Target: Macro domain-containing protein from Alphaproteobacteria.

Target sequence: MVAVRQRWPLWSDQYKEREVTDLRVLQGDIATLDVDVIVNAAAPGLGGGTGVSRAIHGAAGPDLFAAATALDPVGRGDAGITPGFALKARWVVHAVGPVYVTGKLGEDKVLARCYRRALELCVEKQGRSIAFPAISTGAYRFPKDQAARIAVETVRAFVGECPDALDQVLFVATGGDNIRELTAALSAQP

Starting binder sequence: PKPYAEMSKDEKMHLAMRFIEVYRAYKTGEEDSKKEFDKYVKWYSKDEYREMIKDAKEALKTNVHPYKRELLKEGIEVYKFIIKYLN

Predicted complex (target, then binder):
């Protein structure tokens, strides 16, 4: 059975469809995602640790820990990259987010830099899809509303600067509070 | 703030994480970070910082996860710095 619609003629193909990066909030386990890059909310020293990091290391297997600890030191607001090993994701970006204290220690800038560094590493590996956890909003106690705004604003700024770099960015969380704040931030106009 | 002696083990570990963050911001040399450091470290006494060091050293005698070991070591150095800072 032949398709009913015909395609446009080739000589009219000078018009290219505008590529639009898909930004989406997803409730679920980041360690299960089939994307090019997942971001780990890493502890200093890049070992295991908190809930998201524990889930990623558990799903990836023990080689992830060895590779993460073999990286050069990753500072506050920076990131390093490893293979995904047993994960569906090809790569893991290990980002070291800030511990929230007063909000007057540059925590917002440090958090933004984590998102930007992860996006840069994804593009460097020629990845086109990346998933972020809600960095620093668990044990590090970054206020979820502020963290969500920073995450969305930083990703939107990057996508605006590099409109052809990425097909998809997912904001992933397990808790309803983070999902609500990320959804609200994404619904706000730039 | 809650007296250190009244904190749970989890609260004490989180406090160490906060002091490390405050110290790292202080080391950048930025004026706002130095002001916040000065205010924040005055919430506890020198005796409380000495107890924090004692607790961290006792924890290091056990078989702790490598991440916790590094955090405890850094915390001790930060608390030693704060004690000197407070005169």
């Amino acid at each position: 059975m032949v398709a009913v619609r015909q395609r446009w003629p080739l000589w009219s193909d000078q018009y290219k469809e505008r590529e639009v990066t898909d930004l989406r909030v997803l409730q679920g386990d980041i360690a299960t995602l089939d994307v090019d890059v997942i971001v780990n909310a890493a502890a200093p020293g890049l070992g295991g640790g908190t809930g998201v990091s524990r889930a990623i290391h558990g799903a990836a297997g023990p080689d992830l820990f060895a590779a993460a600890t073999a990286l050069d030191p990753v500072g506050r607001g920076d990131a390093g990259i490893t293979p995904g090993f047993a994960l569906k994701a090809r790569w893991v970006v290990h980002a070291v987010g800030p511990v929230y204290v007063t909000g007057k220690l540059g925590e917002d800038k440090v958090l933004a830099r984590c998102y930007r560094r992860a996006l840069e590493l994804c593009v460097e590996k020629q990845g086109r899809s990346i998933a972020f956890p809600a960095i620093s909003t668990g044990a590090y106690r970054f206020p979820k509303d502020q963290a969500a705004r920073i995450a969305v604003e930083t990703v939107r700024a990057f996508v605006g600067e590099c409109p052809d770099a990425l097909d998809q960015v997912l904001f992933v969380a397990t808790g309803g509070d983070n999902i609500r704040e990320l959804t609200a931030a994404l619904s706000a106009q730039p | 703030p809650k007296p250190y002696a009244e904190m749970s083990k989890d609260e004490k570990m989180h406090l160490a994480m906060r002091f490390i963050e405050v110290y790292r911001a202080y080391k950048t040399g930025e004026e706002d970070s130095k002001k916040e450091f000065d205010k924040y470290v005055k919430w506890y006494s020198k005796d409380e910082y000495r107890e924090m060091i004692k607790d961290a050293k006792e924890a290091l005698k056990t078989n702790v996860h490598p991440y916790k070991r590094e955090l405890l070591k850094e915390g001790i150095e930060v608390y030693k710095f704060i004690i000197k800072y407070l005169n």

All structures and binding effects described here, however plausible, were computed rather than measured.

## Design 1: R18F

R18F was evaluated against the starting binder, the first reference, and the predicted effect on binding was unfavorable. In helix 1, R18 had rested against target V101, close to the like charge of target R141. Phenylalanine removed that charge, but the variant could not be placed reliably on the target, so contacts offered no explanation.

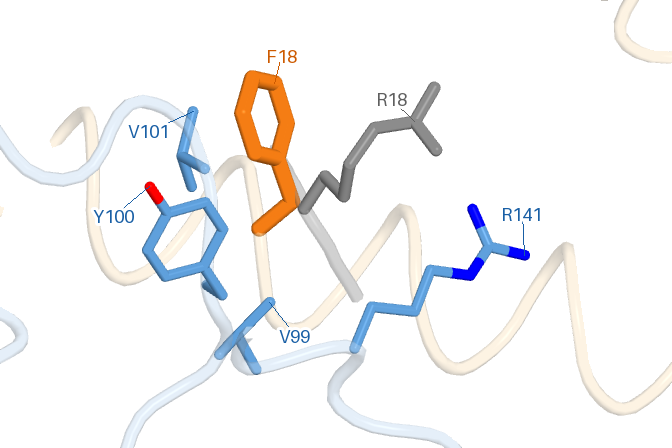
R18F near target V99, Y100, V101 and R141, with the old side chain gray, the new one orange and target residues blue. Only one of the repeated predictions is pictured each time, with dashes for its possible hydrogen bonds; some don't hold up in repeat predictions, and the text doesn't count them.

## Design 2: H14A

Against the target, the H14A variant was predicted to perform on par with the reference. H14, in helix 1, had hydrogen-bonded to the backbone of target A139 and leaned on target R141, whereas alanine only grazed A139. The binder shifted and its D10 gained a salt bridge to target R54, perhaps offsetting the losses. The reference was unchanged.

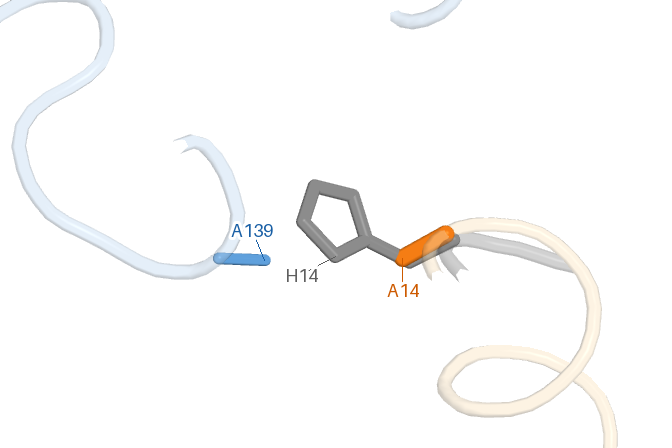
H14A beside target A139, with the old binder laid onto the new pose.

## Design 3: E36A

For this binder, E36A was predicted to hinder binding. E36, in helix 2, had lain against target K104 and L105. Alanine may have been too short to support that contact, though no trustworthy pose was available to confirm this. The mutation was dropped.

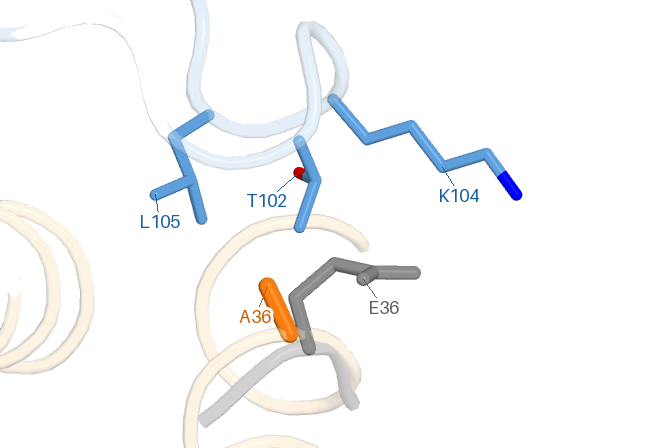
E36A laid onto the earlier pose, near target T102, K104 and L105.

## Design 4: M17D and R18F

M17D and R18F were evaluated together, and the computed call on binding was favorable. In helix 1, M17 had made nonpolar contact with target V99 and Y140. Aspartate instead formed a salt bridge with target R76, hydrogen-bonded to Y140 and touched target P44. F18 lay against target V99 and R141, replacing a like-charge pairing with an aromatic contact.

The binder shifted, so that its D32 paired with target K104 and its W43 met R141, while its H14 lost the hydrogen bond to the target backbone. Since R18F alone had fared worse, the gain probably required D17, although M17D was never tried alone. This design became the reference.

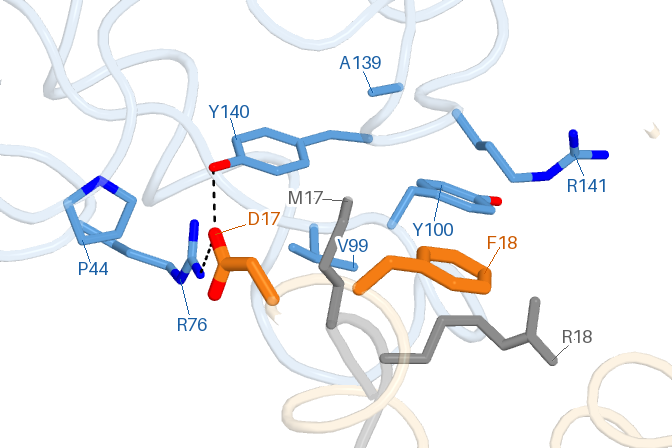
M17D and R18F among target P44, R76, V99, Y140 and R141.

## Design 5: H14N

The H14N variant matched the reference in predicted binding. Histidine had contacted target G49, A139 and Y140, and the smaller asparagine kept only A139, while binder Y40 gained a hydrogen bond to the backbone of target V101. The histidine's extra contacts apparently added little in this pose. H14N was not kept.

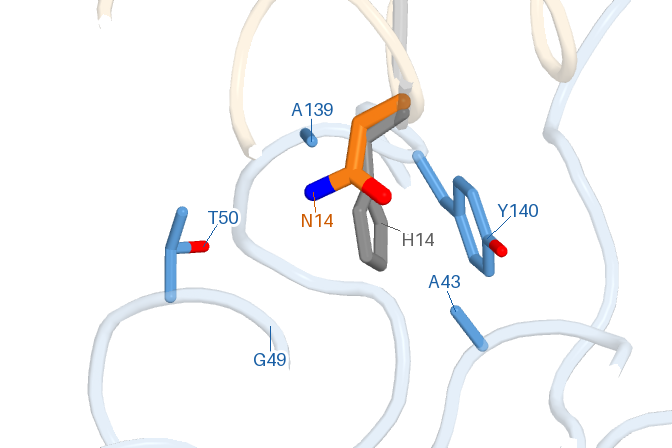
H14N near target G49, A139 and Y140.

## Design 6: H14E and D32L

For this binder, H14E with D32L severely hindered modelled binding, and no dependable pose emerged. D32L removed the helix 2 carboxylate that had paired with target K104, while H14E put a charge where histidine had met the uncharged target residues G49, A139 and Y140. Either could have been costly, and both were dropped.

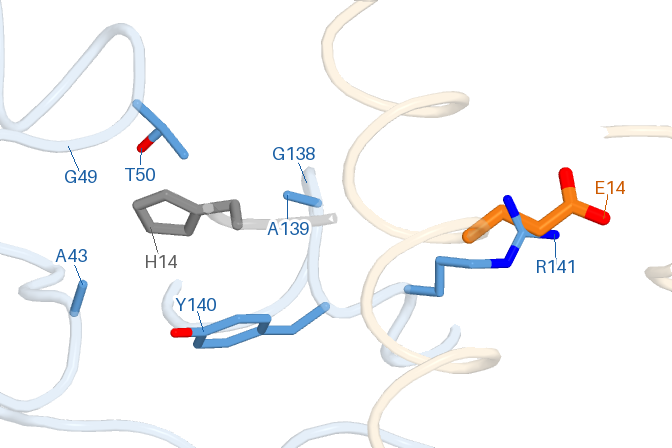
H14E laid onto the earlier pose, near target G49, A139, Y140 and R141.

## Design 7: E21W

E21W was assessed for its effect on binding, and the prediction was unfavorable. In helix 1, tryptophan still lay against target R76 and V99 but could not reproduce the glutamate's salt bridge to R76. New contacts from binder M13 and K68 to target L46 seemingly did not make up for the lost charge pair. E21 stayed.

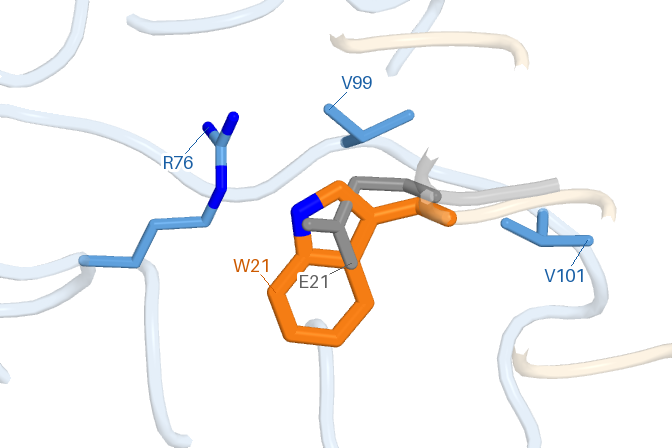
E21W beside target R76, V99 and V101.

## Design 8: V22L and W43K

Against the target, the variant with V22L and W43K was computed to do about as well as the reference. In helix 1, leucine skimmed target V101 just as valine had. In helix 2, lysine gave up the tryptophan's contact with target R141 and found no stable partner, and binder E36 lost touch with V101. Those contacts may have been minor, unless the mutations offset each other. Neither was kept.

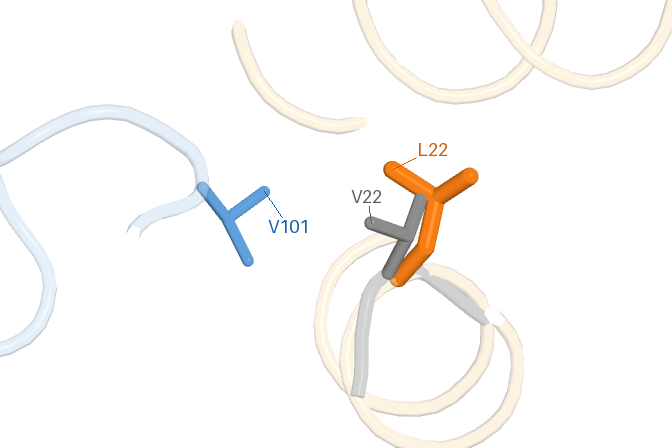
V22L beside target V101.

## Design 9: H14A

For this binder, now carrying D17 and F18, H14A was predicted to help binding. Alanine only brushed target A139 and Y140 and no longer reached target G49. Binder Y40 gained a hydrogen bond to the backbone of target V101, and binder D17 lost contact with target P44.

The same hydrogen bond had appeared with the neutral H14N, so it did not explain the gain alone. A very small side chain may simply have fitted the shifted pose better. Unlike in design 2, the histidine also had no hydrogen bond to lose. This design became the reference.

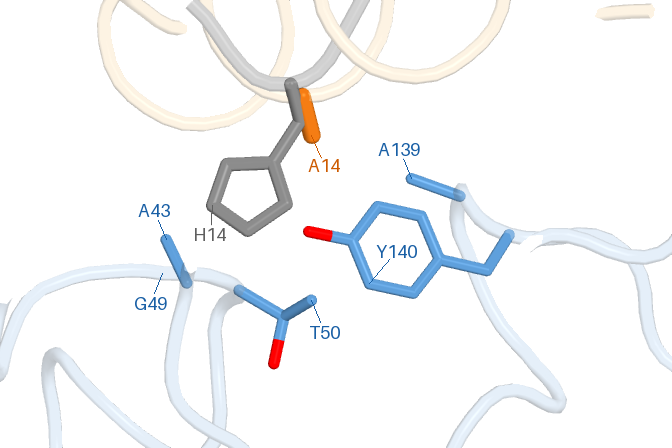
H14A near target G49, T50, A139 and Y140.

## Design 10: D17E and S33V

D17E and S33V were evaluated as a pair, and the predicted effect on binding was unfavorable. E17 kept the salt bridge to target R76 and the hydrogen bond to target Y140, and reached target P44. In helix 2, V33 scarcely met target T102 and L105, like the serine before it. Binder E21 lost its close packing with R76, and binder E36 with target V101. The longer acid may have displaced its neighbors, but S33V could not be ruled out. Both were dropped.

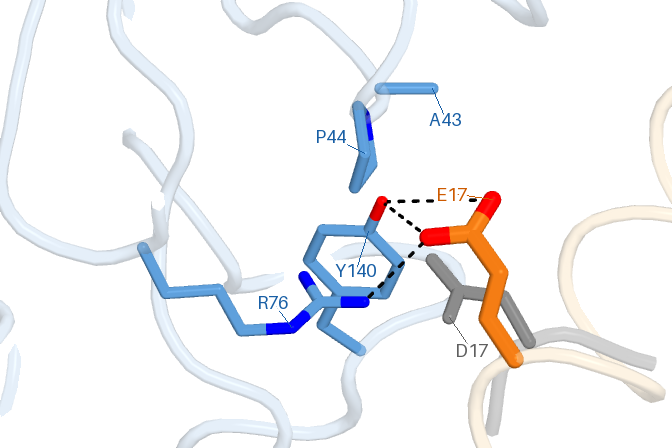
D17E among target A43, P44, R76 and Y140.

## Design 11: Y67F

The Y67F variant performed on par with the reference in the prediction. Without its hydroxyl, this helix 4 ring contacted target G45 instead of target P44. The tyrosine had made no hydrogen bond to the target, which may be why the change mattered little. Y67 stayed.

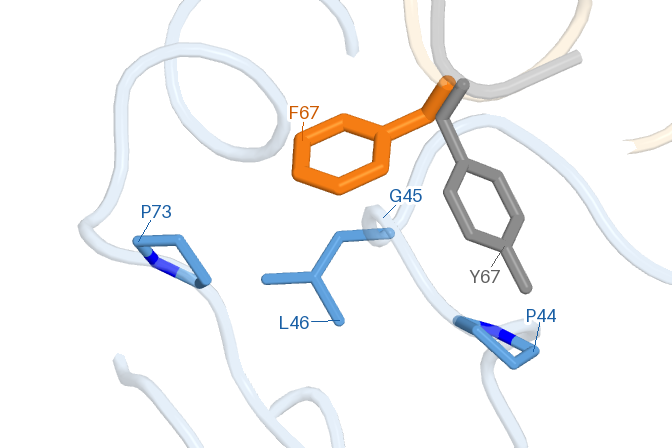
Y67F near target P44, G45, L46 and P73.

## Design 12: D17Y and E36I

For this binder, D17Y with E36I hindered predicted binding. Y17 spread over target P44, V99 and Y140 and hydrogen-bonded to the backbone of target G97, but gave up the aspartate's salt bridge to target R76 and hydrogen bond to Y140. Binder D10 also lost its salt bridge to target R54. I36 contacted target V101 and T102 as glutamate had, so position 17 seemed the likelier cause, though it was not isolated. Neither mutation was kept.

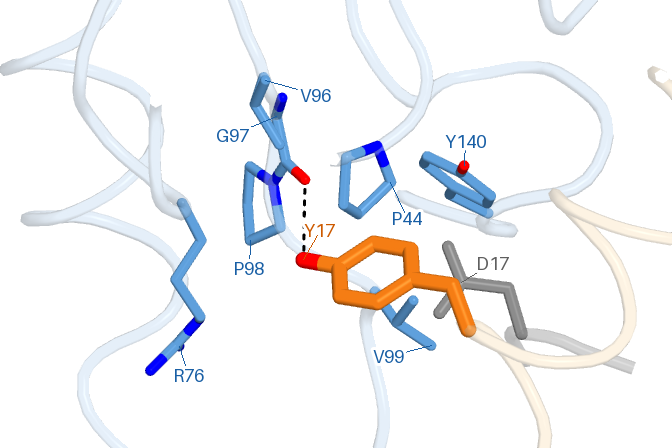
D17Y among target P44, R76, G97, V99 and Y140.

## Design 13: E21V and D32T

E21V and D32T were assessed together, and the computed call was unfavorable. V21 still touched target V99 and T32 met target T102, but the salt bridges to target R76 and K104 were both gone. As with E21W, nonpolar contact seemed a poor substitute for charge pairing, although each mutation's share was unknown. Both acids stayed.

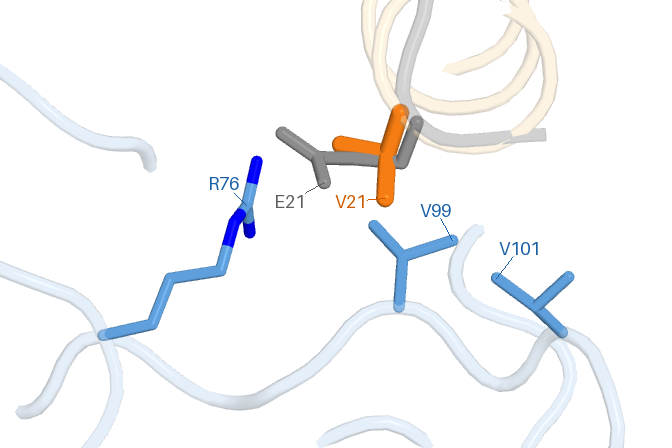
E21V beside target R76, V99 and V101.

## Design 14: W43E

Against the target, the W43E variant was predicted to outperform the reference. Tryptophan had leaned on target R141, whereas glutamate formed a salt bridge with it. That pairing apparently outweighed the loss of the hydrogen bond from binder Y40 to target V101. Lysine had found no partner here in design 8, consistent with a site suited to negative charge. This design became the reference.

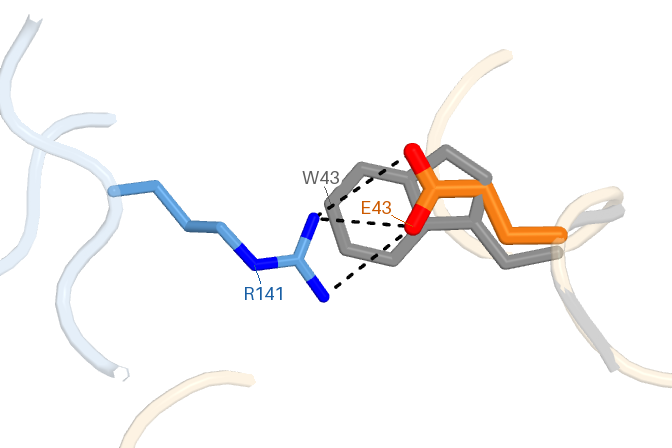
W43E beside target R141.

## Design 15: Y44W and K68Y

For this binder, Y44W with K68Y was computed to hinder binding. At loop position 44, either ring made only glancing contact with target R141. In helix 4, Y68 hydrogen-bonded to the backbone of target G47, which lysine had hardly reached. The contacts did not account for the decline, and both mutations were dropped.

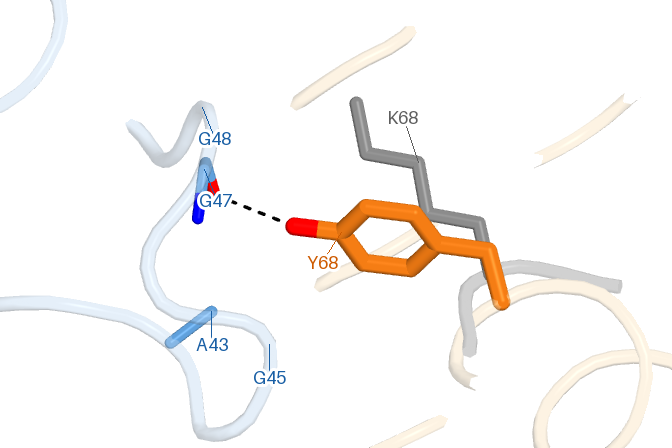
K68Y near target A43, G45, G47 and G48.

## Design 16: D10E and Y40F

D10E and Y40F were evaluated together, and the predicted effect on binding was neutral. In helix 1, E10 kept the salt bridge to target R54 and contact with target G49 but lost target T50. In helix 2, F40 settled against target R141, which tyrosine had only grazed. The preserved charge pair may explain why little changed. Neither mutation was kept.

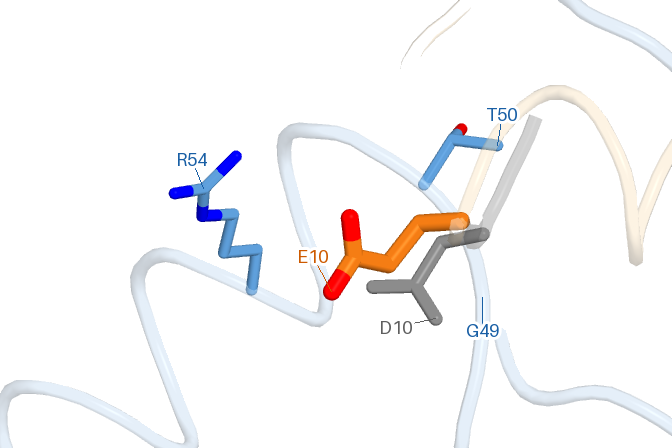
D10E near target G49, T50 and R54.

## What the predictions favor

Design 14 was the best overall. It carried H14A, M17D, R18F and W43E, and its predicted binding was far better than that of the start, with a confidently modelled interface.

Final binder sequence: PKPYAEMSKDEKMALADFFIEVYRAYKTGEEDSKKEFDKYVKEYSKDEYREMIKDAKEALKTNVHPYKRELLKEGIEVYKFIIKYLN

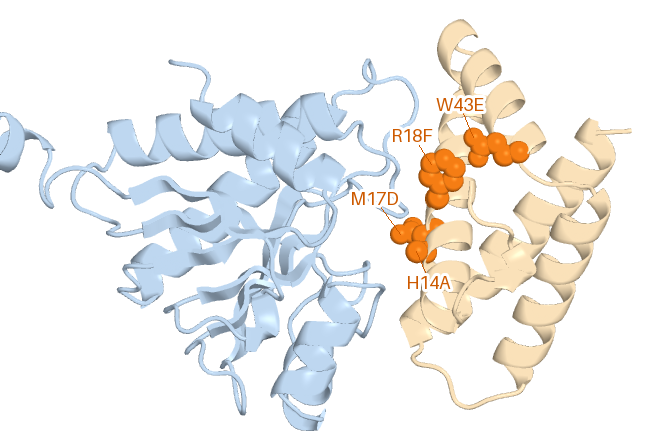
The whole final complex, with the target pale blue, the binder pale orange and the side chains that differ from the start as orange spheres.

The predictions favored a binder that met this target's basic residues with acids from helices 1 and 2. Binder D17 and E21 paired with target R76, binder E43 with target R141, binder D32 with target K104, and binder D10 with target R54. Position 17 did best as aspartate, while position 10 appeared to accept either acid. Alongside D17, the favored binder had phenylalanine at 18, against target V99, Y140 and R141, and a small alanine at 14. Binder E36 lay along target V101 and T102, and either tyrosine or phenylalanine at 67 served beside the target loop at P44 and G45.

The predictions argued against replacing E21 with a hydrophobic residue, cutting E36 back to alanine, or introducing F18 without D17. With less certainty, since these came in paired mutations, they also disfavored larger side chains at 17, an acid at 14, loss of the acid at 32, and Y44W with K68Y.